Interviewer: The target is a BMC domain-containing protein from the FCB group of bacteria, with this sequence: MSMSDALGMLETVGLTGIVEGGDAMSKAARVELLGWDKGGAGLVTVFCRGDVAAVKSAVEVGAQAAAKVGEVQTVNVIARPHDELWAVLGLASSSEGGPAVRALGIVETRGATGAIEASDAMVKLADVEVVKVQEIGGGDISVLVTGDVGSVNAAVGSGAEAAERVGELVSRHVIARPSEAAVSRFCR

The starting design is a 67-residue minibinder: SPEDKEFAELVEQLKEIIFQPNFSSPMEFLFERLFERLMERFKSPEKQRVLREVYRLFEERRRERNQ

Backbone model:
């Protein structure tokens, strides 16, 4: 644990943005992905730590990645958080090894009906596992699936179609080779 | 005193959060949690008065963003 670490933050509308952005952050720089939290009204934030230069680079790259799949609200960096600030954030001091890393699919809906229909369609079509059904406020729900990349691509396509038939699809996305850190923080 | 020095450092941290260029939902989150912790930890009337003054600055910044 480094007492000189900086704290980085990326806030988006909807979970898809911080999942893609968080994955990009962990790949782009030597930072530790810390987790995420709901800010209310559909806003979500992912956090990271590392030296100041790495954190600044990570949030910039993460924001650029997130902007391609969702709406970025803001980024913040606190260069030298006090130990009490780290304590209130509630950090894991190191990430555990996550599950075997496979493709990650995301279907985000407005309303539970779409999320249920998407989940059902995805698991019936392909050999994928629903690893998370996450409510993020404002009635938005994200369904996360894993499996091999072909199965995940097919599942997300079917799930997105099912969601649109019965409700509102907010976003869909596939990360073919997600980082272990992103899977650990968003799926478990 | 060591306690007074630590308190001053933590008040500066609260102010750094308030005056971030982008005052955002995560800044509100961090401020509120840290503030609650400091109010619980530092009970002297003088320190409590300082913390309440800092909270007024936070409320002003929050109002400006939410306008």
């Amino acid at each position: 644990m480094s007492m000189s670490d900086a704290l980085g933050m990326l806030e988006t509308v909807g979970l898809t943005g911080i999942v893609e952005g968080g994955d990009a952050m962990s790949k782009a720089a030597r930072v530790e992905l810390l987790g995420w939290d709901k800010g209310g009204a559909g806003l979500v934030t992912v956090f990271c730590r590392g030296d100041v230069a790495a954190v600044k680079s990570a949030v910039e790259v993460g924001a650029q990645a997130a902007a391609k799949v969702g709406e970025v609200q803001t980024v913040n960096v606190i260069a030298r958080p006090h130990d009490e600030l780290w304590a209130v954030l509630g950090l894991a001091s190191s990430s555990e090894g996550g599950p075997a890393v496979r493709a990650l699919g995301i279907v985000e809906t407005r309303g539970a009906t779409g999320a249920i229909e998407a989940s059902d369609a995805m698991v019936k079509l392909a050999d994928v596992e629903v690893v998370k059904v996450q409510e993020i406020g404002g009635g938005d729900i994200s369904v996360l699936v894993t499996g091999d990349v072909g199965s995940v691509n097919a599942a997300v396509g079917s799930g997105a179609e099912a969601a649109e038939r019965v409700g509102e699809l907010v976003s869909r996305h596939v990360i073919a080779r997600p980082s272990e850190a992103a899977v650990s923080r968003f799926c478990r | 005193s060591p306690e007074d020095k630590e308190f001053a450092e933590l008040v500066e941290q609260l102010k750094e959060i308030i005056f971030q260029p982008n005052f955002s939902s995560p800044m509100e989150f961090l401020f509120e949690r840290l503030f609650e912790r400091l109010m619980e930890r530092f009970k002297s009337p003088e320190k409590q008065r300082v913390l309440r003054e800092v909270y007024r600055l936070f409320e002003e910044r929050r109002r400006e963003r939410n306008q």

Where does it sit?

Designer: Every structure and outcome here is computed, and none is measured. The binder sets two helices and their connecting loop against the target. Its first helix lies along target P81, H82, E84 and L85, and its loop hydrogen-bonds to the strand carrying target N76 and V77. Its second helix runs from target M9, E11 and T45, on the sheet, to the target helix bearing E84, L85 and V88.

Interviewer: The first round is E6->L+N22->Q. What happens?

Designer: The pair is predicted to strengthen binding and becomes the working design. In the first helix, binder E6 holds a negative charge near target E84; leucine removes it and just grazes target H82. In the loop, glutamine keeps the backbone hydrogen bond to target N76, while also reaching target T74 and bonding to the V75 backbone. Binder E9 gains a hydrogen bond to target H82, though binder R41 loses its salt bridge to target E84. Less repulsion and a better anchored loop are both plausible reasons.

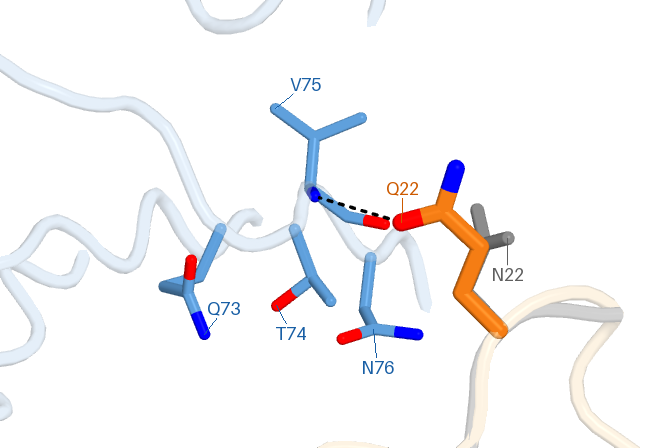
Binder N22->Q, with the old side chain in gray, the new one in orange, and target T74, V75 and N76 in blue. These views use one predicted model apiece and draw its polar contacts as dashes; only those that persist from model to model count as bonds in the text.

Interviewer: What about Q22->K+P26->Q?

Designer: Predicted affinity decreases, so neither is kept. Lysine gives up the bond to the target V75 backbone. Early in the second helix, glutamine still meets target T45 and F47 but loses proline's contact with M9. A polar amide may suit that largely nonpolar patch poorly, although either replacement could be responsible.

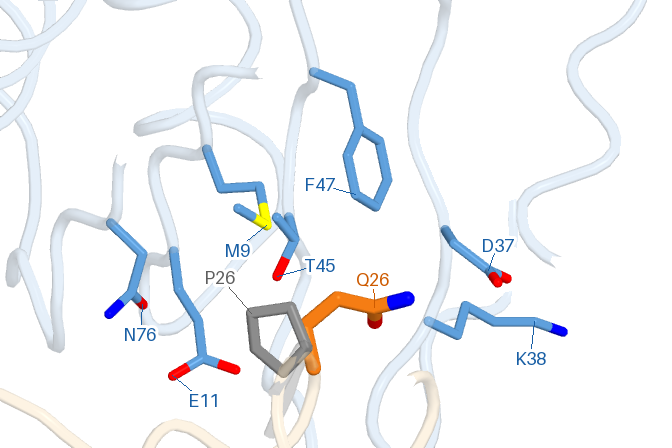
Binder P26->Q near target M9, T45 and F47.

Interviewer: And F29->M+M39->R, both in the second helix?

Designer: This comes out ahead in the prediction, and both carry forward. Binder position 29 only brushes the target, at D37 and L89 before and D37 and F47 after, while position 39 has no lasting contact either way. Binder R33, however, gains a salt bridge to target D37 and a hydrogen bond to the target L89 backbone. Perhaps flexible methionine leaves that arginine room, but the two replacements are not tested separately.

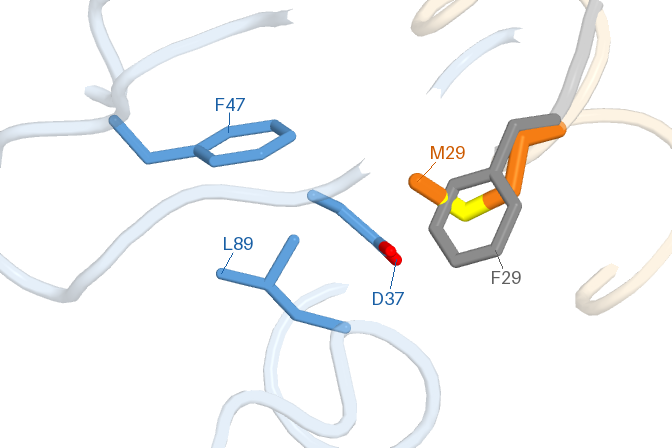
Binder F29->M beside target D37, F47 and L89.

Interviewer: How does E9->Q fare?

Designer: It ranks about the same, and E9 stays. Both side chains hydrogen-bond from the first helix to target H82, which suggests that this contact does not need a negative charge.

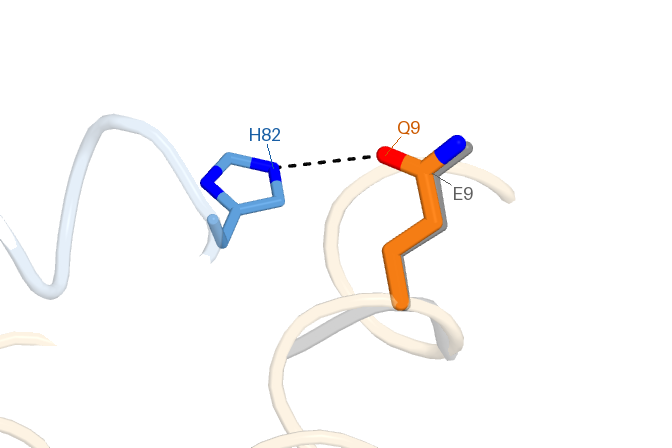
Binder E9->Q beside target H82.

Interviewer: What does R37->K do?

Designer: Predicted affinity is essentially unchanged, so arginine remains. Lysine preserves the salt bridge from the second helix to target E84 but no longer rests against target V88. The positive charge may be what matters here.

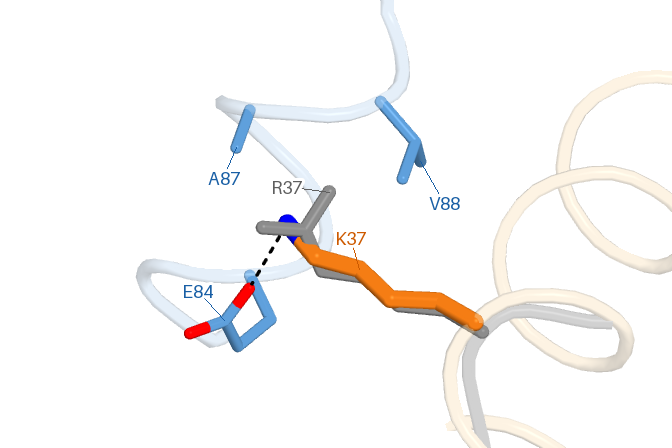
Binder R37->K with target E84, A87 and V88.

Interviewer: And S24->G, in the loop?

Designer: It is predicted to boost binding and joins the working design. Serine touches target T74 and hydrogen-bonds to target N76, whereas glycine only skims target E11 and T74. Yet binder S25 gains a backbone hydrogen bond to target E11, and binder M29 settles against target F47. Glycine allows backbone angles that other residues disfavor, so it may let the second helix seat better.

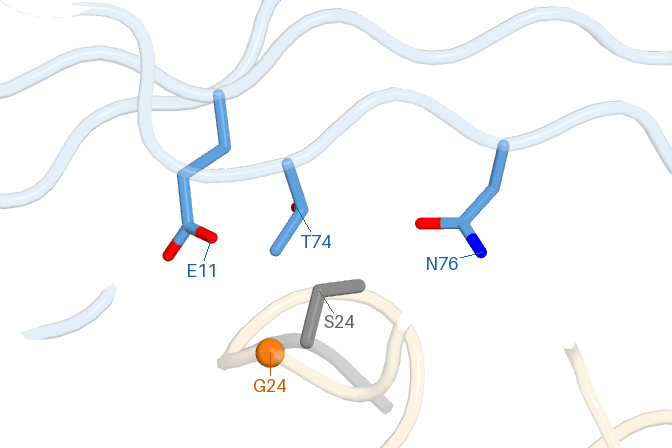
Binder S24->G near target E11, T74 and N76.

Interviewer: With that glycine in place, what comes of R37->K?

Designer: Again the prediction is level, and R37 is retained. As before, lysine holds the salt bridge to target E84 and lets go of target V88.

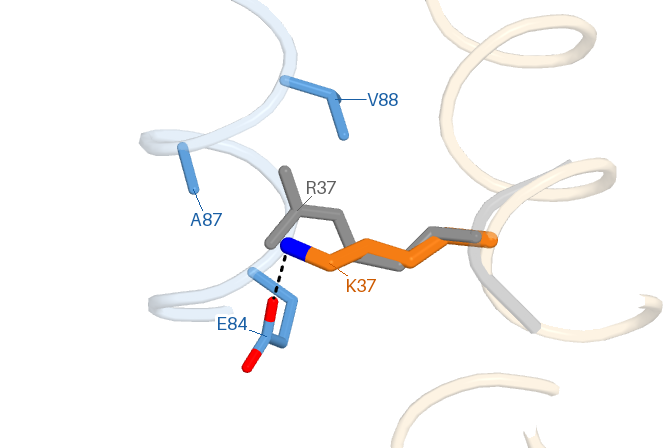
Binder R37->K in the G24 design, beside target E84, A87 and V88.

Interviewer: How about L10->I, in the first helix?

Designer: Predicted binding hardly moves, so leucine stays. Both isomers lie against target H82 and E84, and their equal size may make them interchangeable there. Binder Q20 loses its bond to the target V77 backbone at no evident cost.

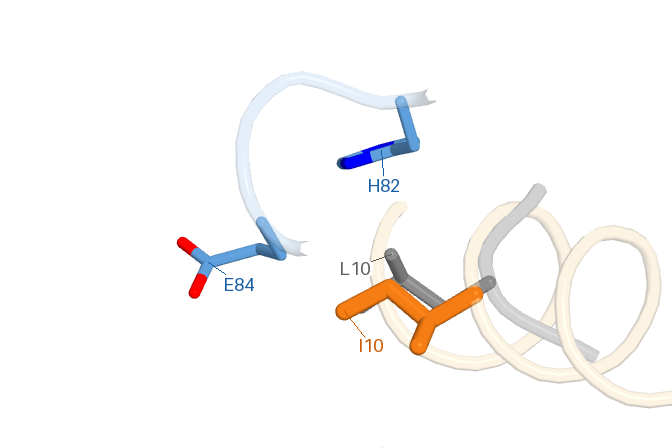
Binder L10->I next to target H82 and E84.

Interviewer: The next round is G24->A+L30->V. How does it compare?

Designer: It ranks far worse and is dropped. In the second helix, leucine spans target L85 and L89, while the shorter valine reaches only L85. Alanine adds contact with target T74, but binder Q22 loses its own, and binder Q20 loses its bonds to target N76 and V77. An underfilled hydrophobic patch, a displaced loop or both could explain it.

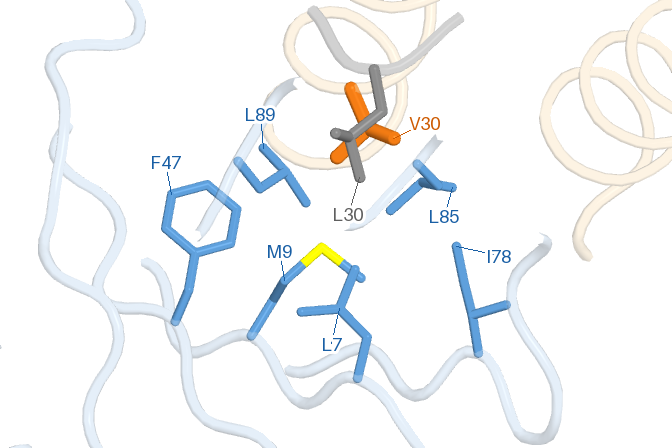
Binder L30->V among target M9, F47, L85 and L89.

Interviewer: What happens with M27->F?

Designer: It is predicted to weaken binding greatly, so methionine stays. Both residues reach from the second helix to target M9, N76 and I78, but their surroundings shift. Despite some new contacts, binder Q20, M29 and L34 lose theirs with target V77, F47 and L85, respectively. The rigid ring probably fits less easily than a flexible chain and nudges the binder aside.

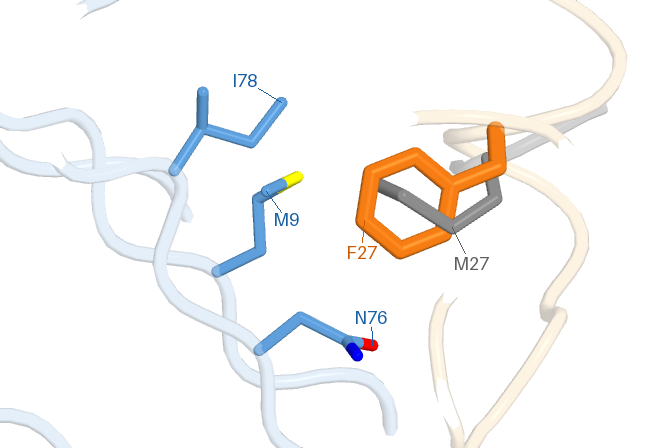
Binder M27->F against target M9, N76 and I78.

Interviewer: And R33->I+R41->K, farther along that helix?

Designer: Predicted affinity decreases sharply, and both arginines remain. Isoleucine still touches target V88, but it cannot form R33's salt bridge to target D37 or its hydrogen bond, now to the V88 backbone. Binder position 41 only grazes target E84 either way. That makes the loss of R33 the likelier cause, though this round does not isolate it.

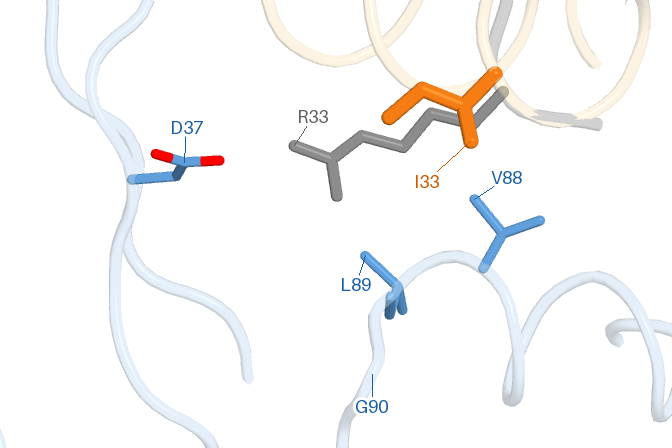
Binder R33->I near target D37, V88 and L89.

Interviewer: Where does L34->Y land?

Designer: It comes out behind in the prediction and is set aside. Tyrosine meets target E84 and L85 from the second helix, as leucine does. In the first helix, though, binder E9 loses its bond to target H82, and binder Q13 shifts from target L85 toward R80 and P81. The larger ring may be crowding that neighboring helix.

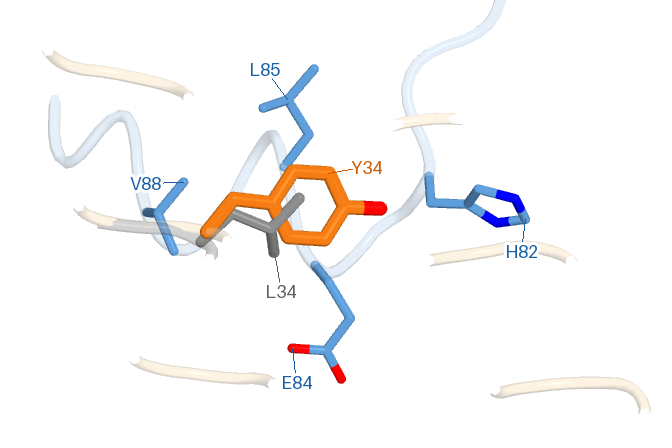
Binder L34->Y with target H82, E84, L85 and V88.

Interviewer: What about R33->W?

Designer: This is predicted to diminish binding severely, so R33 is kept. Arginine links target D37 and V88, whereas the tryptophan cannot be placed reliably, leaving no new contacts to interpret. A bulky, neutral ring cannot make a salt bridge, which fits the idea that arginine's charge and reach matter.

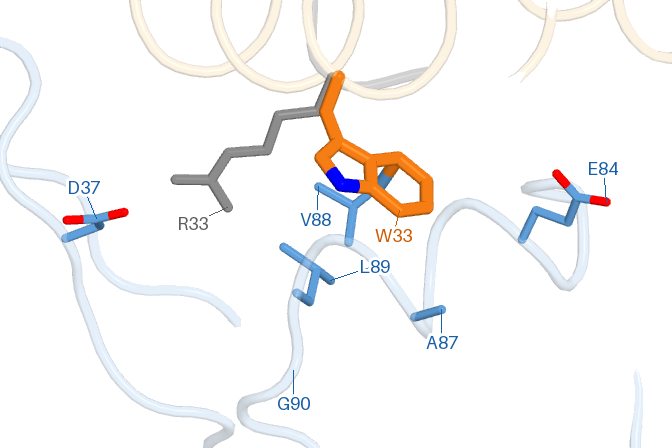
Binder R33->W with target D37, V88 and L89.

Interviewer: How does E16->Q+S25->H do?

Designer: It comes out about even in the prediction, and neither is adopted. Binder position 16, in the first helix, stays at the fringe near target I78. At the start of the second helix, histidine loses serine's side-chain bond to target E11, keeps the backbone bond, and leans on target G39 and L43. The gains and losses may cancel.

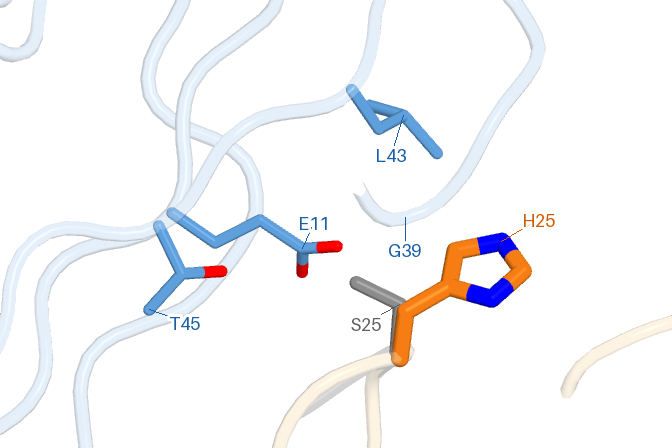
Binder S25->H near target E11, G39 and L43.

Interviewer: And L10->F+R41->Y?

Designer: The pair falls far behind in the prediction and is discarded. Phenylalanine keeps leucine's contacts with target H82 and E84, while tyrosine loses arginine's faint touch on target E84. Binder Q22 regains its bond to target V75, but binder E9 parts from target H82 and binder L34 from target L85. Extra bulk at position 10 could be prying this region apart, though tyrosine may contribute.

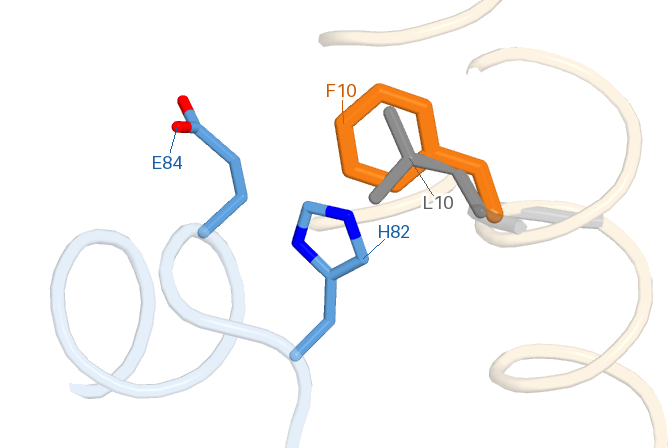
Binder L10->F beside target H82 and E84.

Interviewer: What comes of F23->L+P26->V?

Designer: Predicted affinity decreases steeply, so the working design stands. In the loop, leucine loses phenylalanine's slight contact with target T74. Valine keeps target T45 and F47 but loses E11, and binder M29 and L34 slip off target F47 and L85. Proline often suits a helix's first turn and may set its position here, but F23 might also support the binder's own fold.

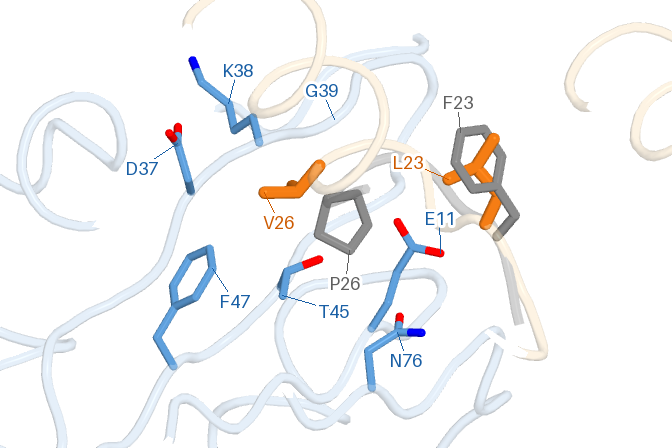
Binder F23->L+P26->V near target E11, T45, F47 and N76.

Interviewer: How about P26->K+L30->P?

Designer: It ranks far worse, and neither carries forward. Binder P26 sits on target E11, T45 and F47, and binder L30 on target L85 and L89; the placement of their replacements is too uncertain to read. Proline inside a helix removes a backbone hydrogen bond, so distortion is plausible, as is a poor fit for charged lysine.

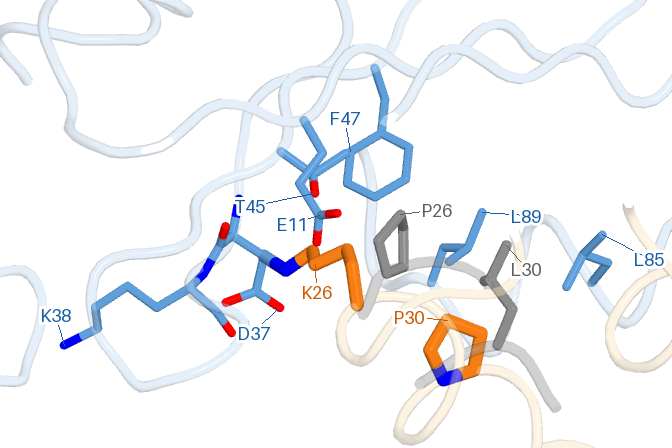
Binder P26->K+L30->P with target E11, T45, F47, L85 and L89.

Interviewer: What does Q22->M do?

Designer: Predicted affinity holds steady, and glutamine stays. Methionine keeps the contact with target T74 and the backbone bond to target N76, and also lies against target V75. This loop position apparently does not require a polar side chain.

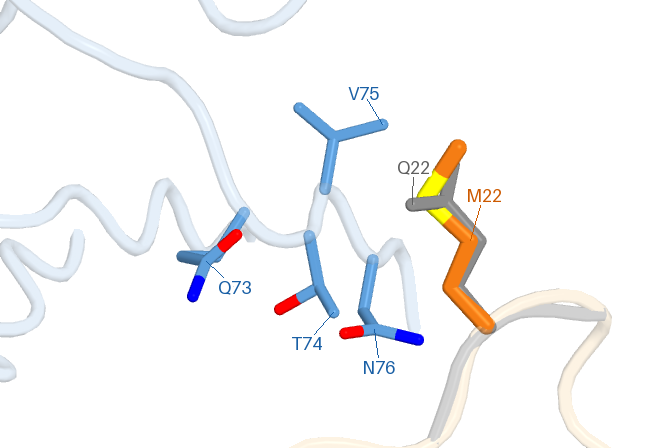
Binder Q22->M beside target T74, V75 and N76.

Interviewer: Which design is best overall?

Designer: The one carrying E6->L+N22->Q+S24->G+F29->M+M39->R, which ranks far better than the start and has a confidently predicted interface. Its sequence is: SPEDKLFAELVEQLKEIIFQPQFGSPMEMLFERLFERLRERFKSPEKQRVLREVYRLFEERRRERNQ

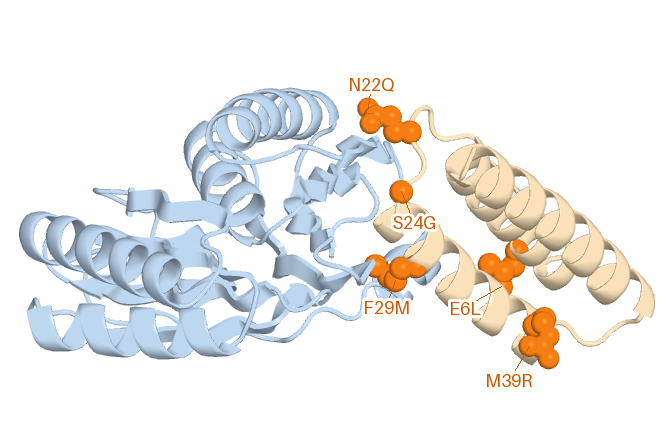
The whole final complex, with the target in pale blue, the binder in pale orange and the side chains that differ from the start as orange spheres.

Interviewer: So what does this target want from a binder?

Designer: The predictions favor a nonpolar face of moderately sized side chains. Binder P26, M27 and M29 cover the target sheet around M9, T45, F47 and I78, while binder L30 and L34 cover target L85 and its neighbors. Leucine or isoleucine serves at binder position 10. Alongside, they favor positive charges facing the target's acids: arginine at binder 33 for target D37, and arginine or lysine at binder 37 for target E84.

In the loop, they favor glycine at binder 24 and accept glutamine or methionine at 22, with backbone hydrogen bonds from 22 and 25 to target N76 and E11. Polar binder residues 9, 13 and 20 add bonds to target H82, N76 and V77.

They disfavor aromatic rings at binder 27, 33 and 34. On the less certain evidence of paired replacements, they also argue against a ring at binder 10, giving up P26, valine or proline at 30, and an acid at 6 close to target E84.